# A nanobody interface on a bacterial ubiquitin-like domain

A glutamate projecting from a helix marks the site studied here, on a ubiquitin-like domain-containing protein from Bacteroidota. Beside it lie a strand bearing both acidic and aliphatic side chains and the loop that follows the helix. All structures and binding changes described below were computed, and none was measured.

Target sequence: MADYNETSVINVIIRLMPGGDELDVELPLYSTGKEIIEELLNSDLVPRNDPQGNPYTYKLVSKDSGMEIVPEKSLHSLGVKAGNTLLMMPELVAGA

Starting nanobody (VHH): QVQLVESGGGLVQAGGSLRLSCAASGITVSDYNNGWYRQAPGKERELVAGILLSGEIKYYADSVKGRFTISRDNAKNTVYLQMNSLKPEDTAVYYCAAREAGEGGKTYWGQGTQVTVSS

Computed backbone of the complex, before any changes:
């Protein structure tokens, strides 16, 4: 099924918070939020730990819809479109 | 001993194309985040393109978006940069990099290949 593999990618902008740097990213349309976050962490594109050594937890939020890209769902199932901006955001760890 | 060797650079007219290769030895490229960087005289080295461990997620500098494509051939242990619609502003020494994934991971660099785009 070579043809749908050629149409299975999507280009989005990922804004790295809190710094605001933006990356133009090509990724599989059916990538899940979990897969995307793990790949970005493994690339060292965002800090793994805060200045005190505590690990960050990240989430992706669509700037265009305001909704979280939930870890278990794909960009396709959540209606993300090419050119949309996804915010890669650190979130507070409870009990820190 | 880890070695990254870039090739494919040269002189090309504006609007032309080049394909850069980065042949690796001493590492397996698919175990690394791979990237291309460039440095023009008097400027800082800047990111051009990256490809993550899976080979499925790629990212590009805004200045090359839509013109350059990064790819990887794991069987040949080689990373490529296809450069289309070249502009004089793309003139630089191009370096490939392999970054070990994880905290504190090491980055290996090639020696660079010159790309010169004439108008």
């Amino acid at each position: 099924m070579a043809d749908y593999n050629e149409t299975s990618v999507i280009n989005v902008i990922i804004r790295l918070m809190p710094g605001g740097d933006e990356l133009d990213v090509e990724l599989p349309l059916y990538s899940t939020g979990k897969e995307i976050i793990e790949e970005l962490l493994n690339s060292d594109l965002v800090p793994r730990n805060d200045p005190q050594g505590n690990p960050y937890t990240y989430k992706l939020v669509s700037k265009d819809s305001g909704m979280e890209i939930v870890p278990e769902k794909s960009l396709h199932s959540l209606g993300v479109k090419a050119g949309n901006t996804l915010l890669m955001m650190p979130e507070l760890v409870a009990g820190a | 001993q880890v070695q990254l060797v870039e090739s494919g650079g040269g002189l090309v007219q504006a609007g032309g194309s080049l394909r850069l290769s980065c042949a690796a030895s001493g590492i397996t490229v698919s175990d690394y985040n791979n990237g291309w960087y460039r440095q023009a005289p008097g400027k800082e080295r800047e990111l051009v393109a990256g490809i993550l461990l899976s080979g499925e997620i790629k990212y590009y500098a805004d200045s090359v978006k839509g013109r350059f494509t990064i790819s990887r051939d794991n069987a040949k242990n080689t990373v490529y940069l296809q450069m289309n619609s070249l502009k004089p502003e793309d003139t630089a020494v191009y370096y490939c990099a392999a970054r070990e994934a994880g905290e504190g991971g090491k980055t290996y660099w090639g020696q660079g290949t010159q790309v010169t785009v004439s108008s």

Residues are numbered sequentially along each chain, without an antibody numbering scheme. In the starting model, the nanobody's second complementarity-determining region (CDR2) lay against that glutamate, Glu39, while binder Lys58 and Tyr60 formed backbone hydrogen bonds with target Glu26 and Asp24. Each mutant was compared with the parent sequence, meaning the best design at that point.

## CDR2 against the target helix

The first mutation was leucine 52 to proline, at a CDR2 position that rested on target Glu39 and Ser43. The mutant was predicted to associate with the target far more readily than the starting design, and it became the parent sequence. Proline kept the contact with Glu39, and binder Ile57 reached target Ile36. Since position 52 itself now touched less of the target, the benefit may have come from a compact ring that restrained the loop in a suitable shape.

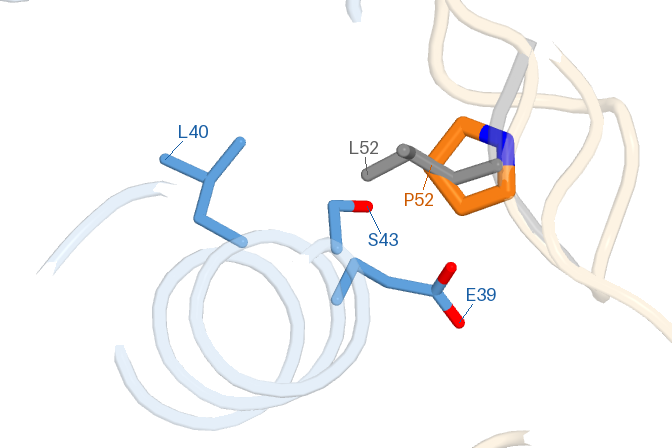
Leucine 52 to proline beside target Glu39, Leu40 and Ser43, with the old side chain in gray, the new one in orange and target residues in blue. Throughout, dashed lines are the polar contacts of just the one model drawn; the discussion ignores those that don't recur across predictions.

Glutamate 56 to phenylalanine replaced a CDR2 residue that lay against target Pro28. In the computational screen, this mutation was predicted to strengthen binding, and it was carried forward. The ring covered Pro28, Ser31, Glu35 and Glu39. Elsewhere, binder Ser54 gained a hydrogen bond to Glu39, Arg99 in CDR3 gained one to the backbone of target Ser43, and Ile57 traded Ile36 for Val25. Both the wider packing and the removal of a negative charge near target glutamates could have helped.

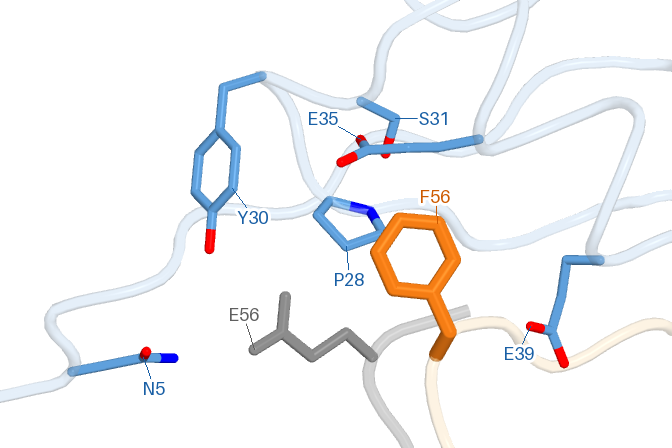
Glutamate 56 to phenylalanine, with target Pro28, Ser31, Glu35 and Glu39.

Phenylalanine 56 to tryptophan enlarged the ring on this patch, from Pro28 to Glu39. Introduced into the parent sequence, it produced a large loss in predicted binding. Tryptophan met the same target residues and added a hydrogen bond to Glu39, so the contacts did not explain the loss. The larger ring may have been difficult to accommodate without strain.

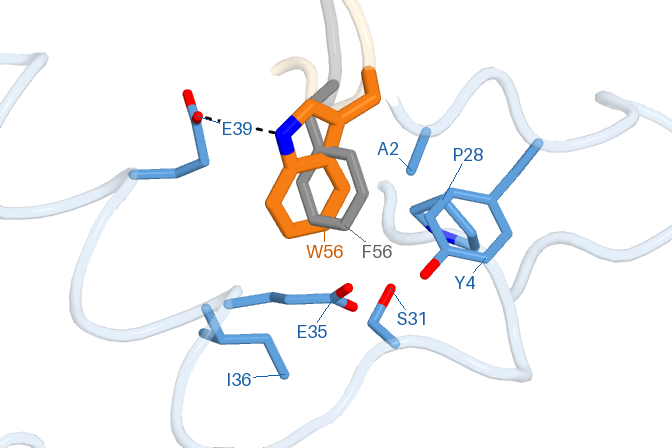
Phenylalanine 56 to tryptophan, with target Pro28, Ser31, Glu35, Ile36 and Glu39.

## The end of the helix and the following loop

Tyrosine 59 to histidine altered a CDR2 residue that leaned on target Leu45. The result was a large drop in predicted affinity. The complex could not be modelled reliably, leaving no new contacts to interpret. A smaller, more polar ring would plausibly cover a leucine less well.

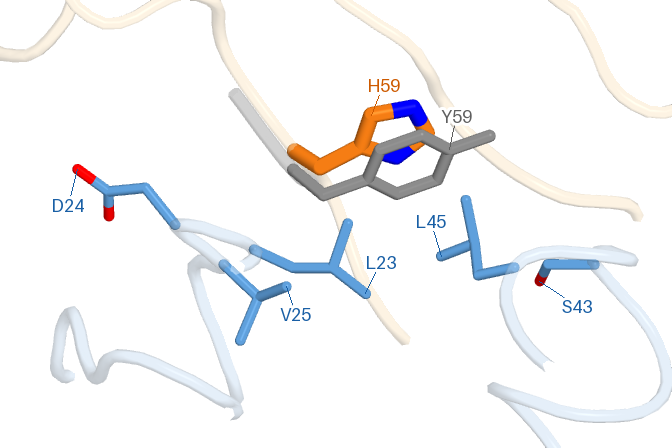
Tyrosine 59 to histidine, with target Val25, Ser43 and Leu45.

In CDR1, asparagine 33 to histidine changed a residue that was hydrogen-bonded to the backbone of target Asn42. Incorporating it was expected to reduce affinity. Histidine retained the bond, so the cause was unclear, although its bulkier ring may have fitted the end of the helix less comfortably.

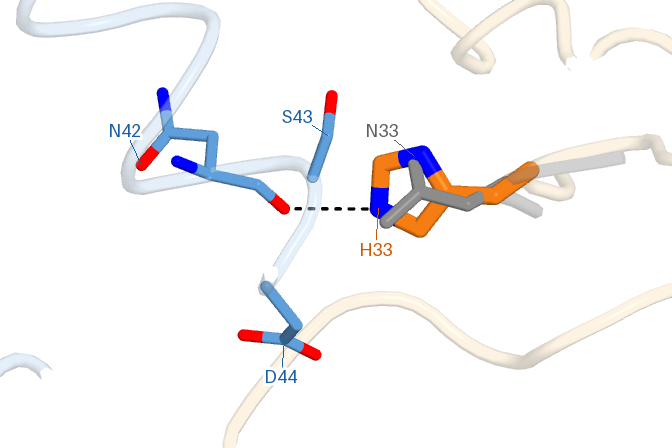
Asparagine 33 to histidine, with target Asn42, Ser43 and Asp44.

## The surroundings of target Glu39

Phenylalanine 56 to glycine removed the side chain that covered target Pro28, Ser31, Glu35 and Glu39. Against the target, this made for an essentially unchanged binder in the prediction, and the parent sequence kept phenylalanine. Glycine only grazed Leu27, Pro28 and Glu39, while binder Asn33 gained a hydrogen bond to target Asp44. The ring therefore appeared dispensable. Glycine's backbone freedom or the new bond may have compensated for it, and the earlier gain may have owed much to losing glutamate.

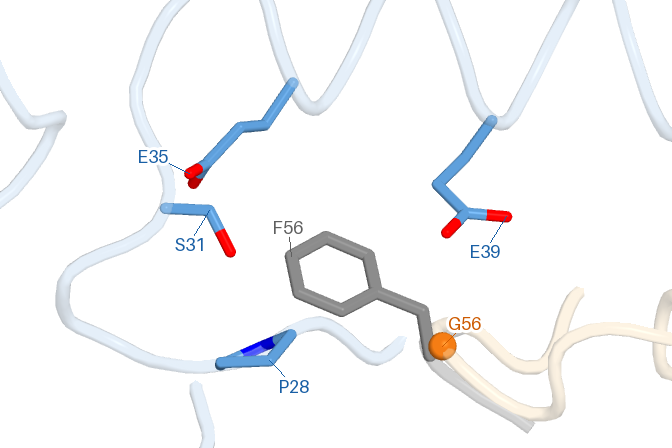
Phenylalanine 56 to glycine, with target Pro28, Ser31, Glu35 and Glu39.

Proline 52 to lysine placed a positive charge where the parent sequence made only slight contact with target Glu39 and Ser43. The mutant was predicted to associate far less readily, and no dependable binding arrangement emerged. Any attraction to Glu39 was presumably outweighed by the cost of fitting a long, charged side chain there or of releasing the loop from proline's restraint.

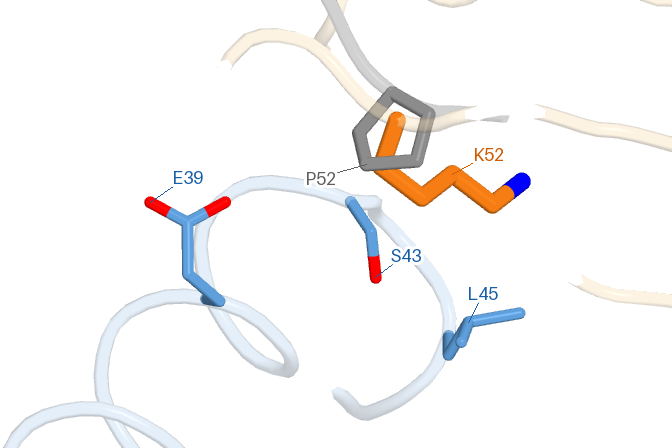
Proline 52 to lysine, with target Glu39, Ser43 and Leu45.

Serine 54 to arginine replaced a CDR2 hydroxyl that was hydrogen-bonded to target Glu39. The screen predicted weaker binding, even though arginine formed a salt bridge with the same glutamate. An exposed ion pair often repays little of the cost of desolvating and ordering its partners, which may explain why the short serine was preferred.

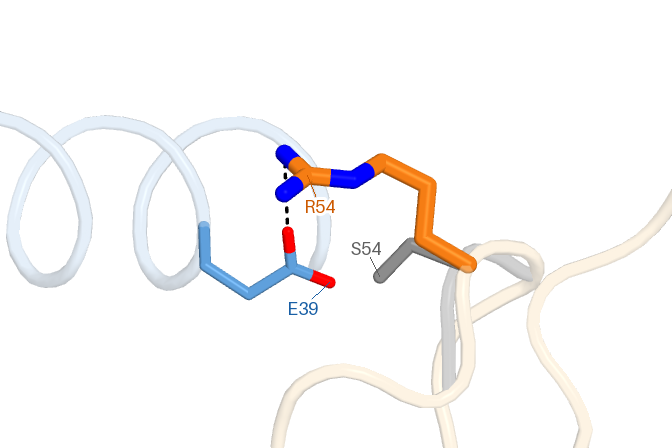
Serine 54 to arginine, with target Glu39.

Proline 52 to leucine restored the original residue in place of the ring that brushed target Glu39 and Ser43. In the parent sequence, this reversion produced a large loss in computed binding. Leucine pressed against Glu39, Ser43 and Leu45, and the backbone of binder Leu53 bonded to Glu39. However, binder Asn33 shifted its hydrogen bonding from Asn42 to Ser43, Phe56 left Ser31, and Tyr59 left Leu45. These changes suggested that leucine gained its contacts by displacing its neighbours, consistent with a need for compactness at position 52.

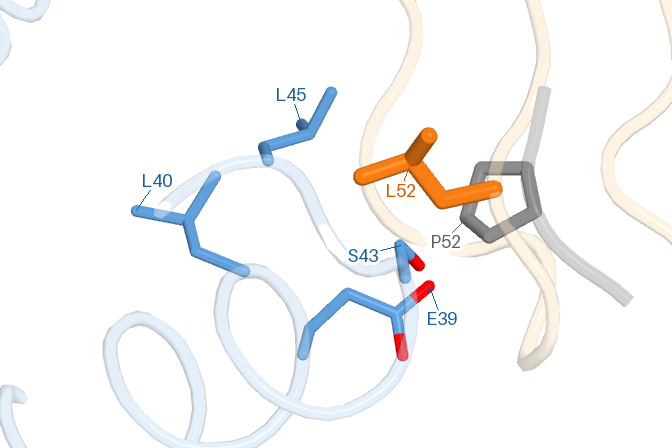
Proline 52 to leucine, with target Glu39, Leu40, Ser43 and Leu45.

## CDR2 between the target strand and helix

Tyrosine 59 to glutamine exchanged the ring lying on target Leu45 for an amide. Predicted affinity fell sharply, and the model gave no trustworthy placement of the nanobody. As with histidine, a smaller polar group was probably a poor partner for this hydrophobic surface.

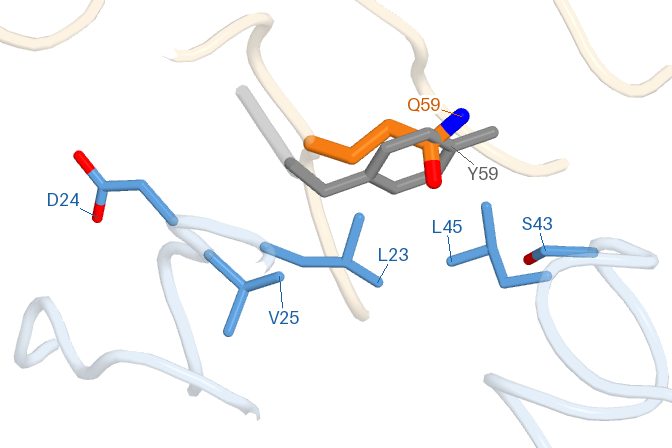
Tyrosine 59 to glutamine, with target Val25, Ser43 and Leu45.

Isoleucine 57 to tyrosine enlarged a CDR2 side chain nestled against target Val25, Leu27 and Glu39. Incorporating it was expected to reduce affinity greatly. Tyrosine kept those contacts, reached Leu40 and Leu45, and hydrogen-bonded to Ser43, while binder Phe56 came against Leu27. The added contacts did not account for the outcome, but a long ring may have overfilled a groove better suited to a branched aliphatic residue.

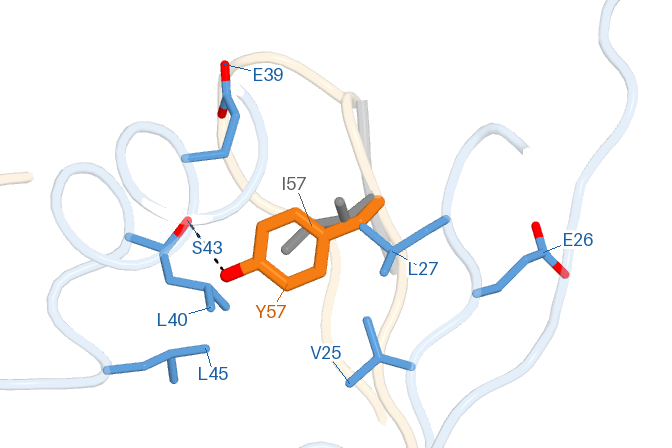
Isoleucine 57 to tyrosine, with target Val25, Leu27, Glu39, Leu40, Ser43 and Leu45.

Phenylalanine 56 to asparagine put a small amide on the patch formed by target Pro28, Ser31, Glu35 and Glu39. This made for a worse binder in the calculation. Asparagine touched only Pro28. Binder Ile57 lost Val25 and Arg99 lost its bond to the Ser43 backbone, although binder Glu103 met target Arg48. Because glycine had been tolerated, the missing ring could not be the whole explanation. A polar side chain may have paid a desolvation cost here without finding a partner.

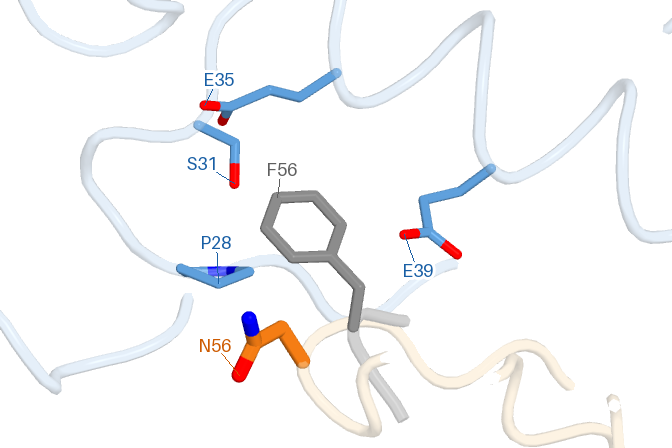
Phenylalanine 56 to asparagine, with target Pro28, Ser31, Glu35 and Glu39.

Leucine 53 to alanine shortened a CDR2 residue that had no consistent contact with the target. The mutant was predicted to associate more readily and became the parent sequence. Alanine likewise made no lasting contact, so the effect was presumably indirect, perhaps through the shape of the loop next to Pro52.

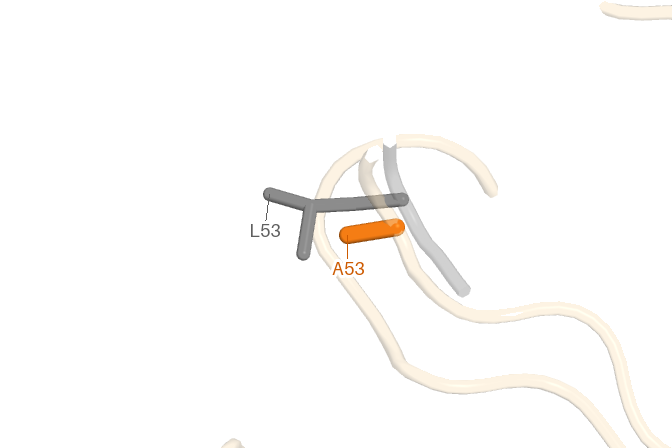
Leucine 53 to alanine, with no target residue close enough to be drawn.

## The surface at target Ser43 and Leu45

Tyrosine 59 to glutamine was tested again in the Ala53 background, where the tyrosine rested on both target Ser43 and Leu45. The screen predicted much weaker binding. Once more the complex could not be placed with confidence, suggesting that the altered loop had not relieved the dependence on tyrosine.

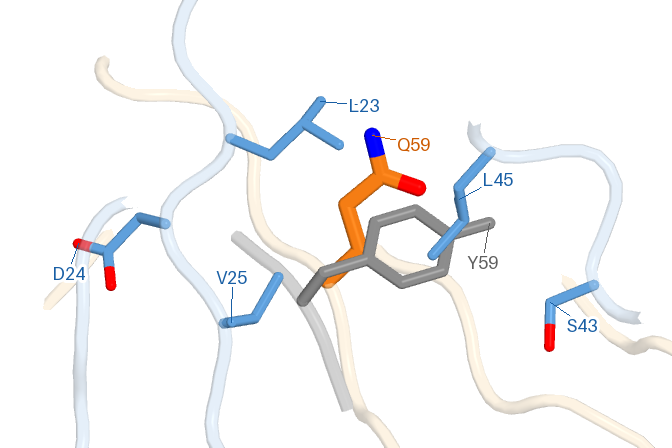
Tyrosine 59 to glutamine in the Ala53 background, with target Val25, Ser43 and Leu45.

Tyrosine 59 to methionine substituted a flexible, nonpolar chain for the ring on target Ser43 and Leu45. Introduced into the parent sequence, it produced a large loss in predicted binding. Methionine retained both contacts and added Val25. Hydrophobic contact alone thus seemed insufficient, and tyrosine's broad, rigid shape or its hydroxyl probably mattered as well.

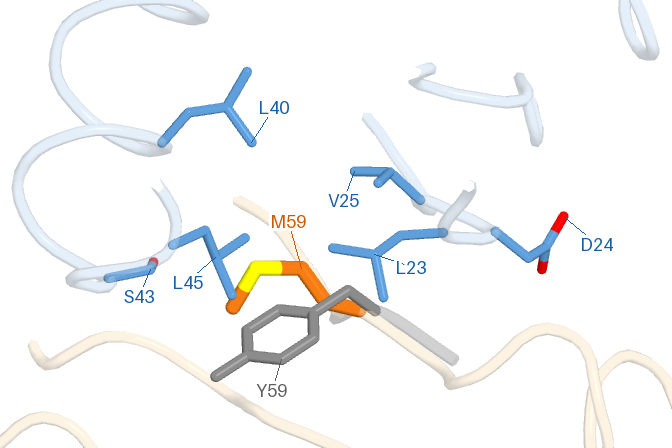
Tyrosine 59 to methionine, with target Val25, Leu40, Ser43 and Leu45.

Tyrosine 59 to lysine brought a positive charge to the same contact with target Ser43 and Leu45. Predicted affinity dropped steeply, and no reliable complex was obtained. Like the other replacements, lysine lacked the phenolic ring, and its charge was probably unwelcome beside a leucine.

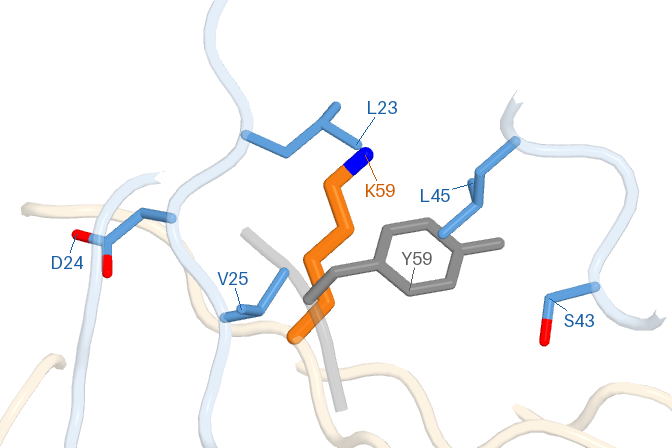
Tyrosine 59 to lysine, with target Asp24, Val25, Ser43 and Leu45.

## The interface as a whole

The best design combined leucine 52 to proline, leucine 53 to alanine and glutamate 56 to phenylalanine. It was predicted to bind far better than the starting nanobody, with a confidently modelled interface.

Final sequence: QVQLVESGGGLVQAGGSLRLSCAASGITVSDYNNGWYRQAPGKERELVAGIPASGFIKYYADSVKGRFTISRDNAKNTVYLQMNSLKPEDTAVYYCAAREAGEGGKTYWGQGTQVTVSS

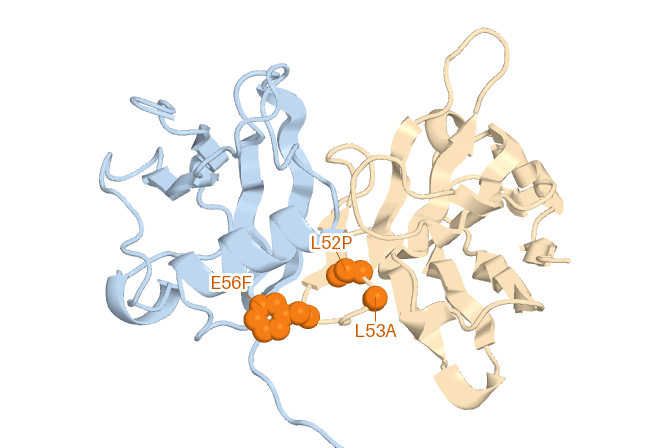
The final complex, with the target in pale blue, the binder in pale orange and the side chains that differ from the start as orange spheres.

The predictions favored a closely fitted CDR2 bridging the target's strand and helix. Its core was binder Tyr59 on target Ser43 and Leu45, where no tested substitute sufficed, together with the branched Ile57 on Val25, Leu27 and Glu39. The loop did best with proline at 52, alanine at 53 and a short hydrogen-bond donor, Ser54, facing Glu39. Position 56 accepted phenylalanine or glycine near target Pro28, and Asn33 was preferred to histidine at the backbone of target Asn42.

The final model also retained the backbone pairing of binder Lys58 and Tyr60 with target Glu26 and Asp24, and binder Arg99 engaged target Ser43 and Asp44, although these positions were not mutated.

The predictions disfavored larger side chains at 52, 56 and 57, glutamate or asparagine at 56, and lysine or arginine at the positions tested, despite the acidity of the site. Extra contacts often accompanied weaker predicted binding, so this target appeared to reward fit and loop shape more than added bulk or charge.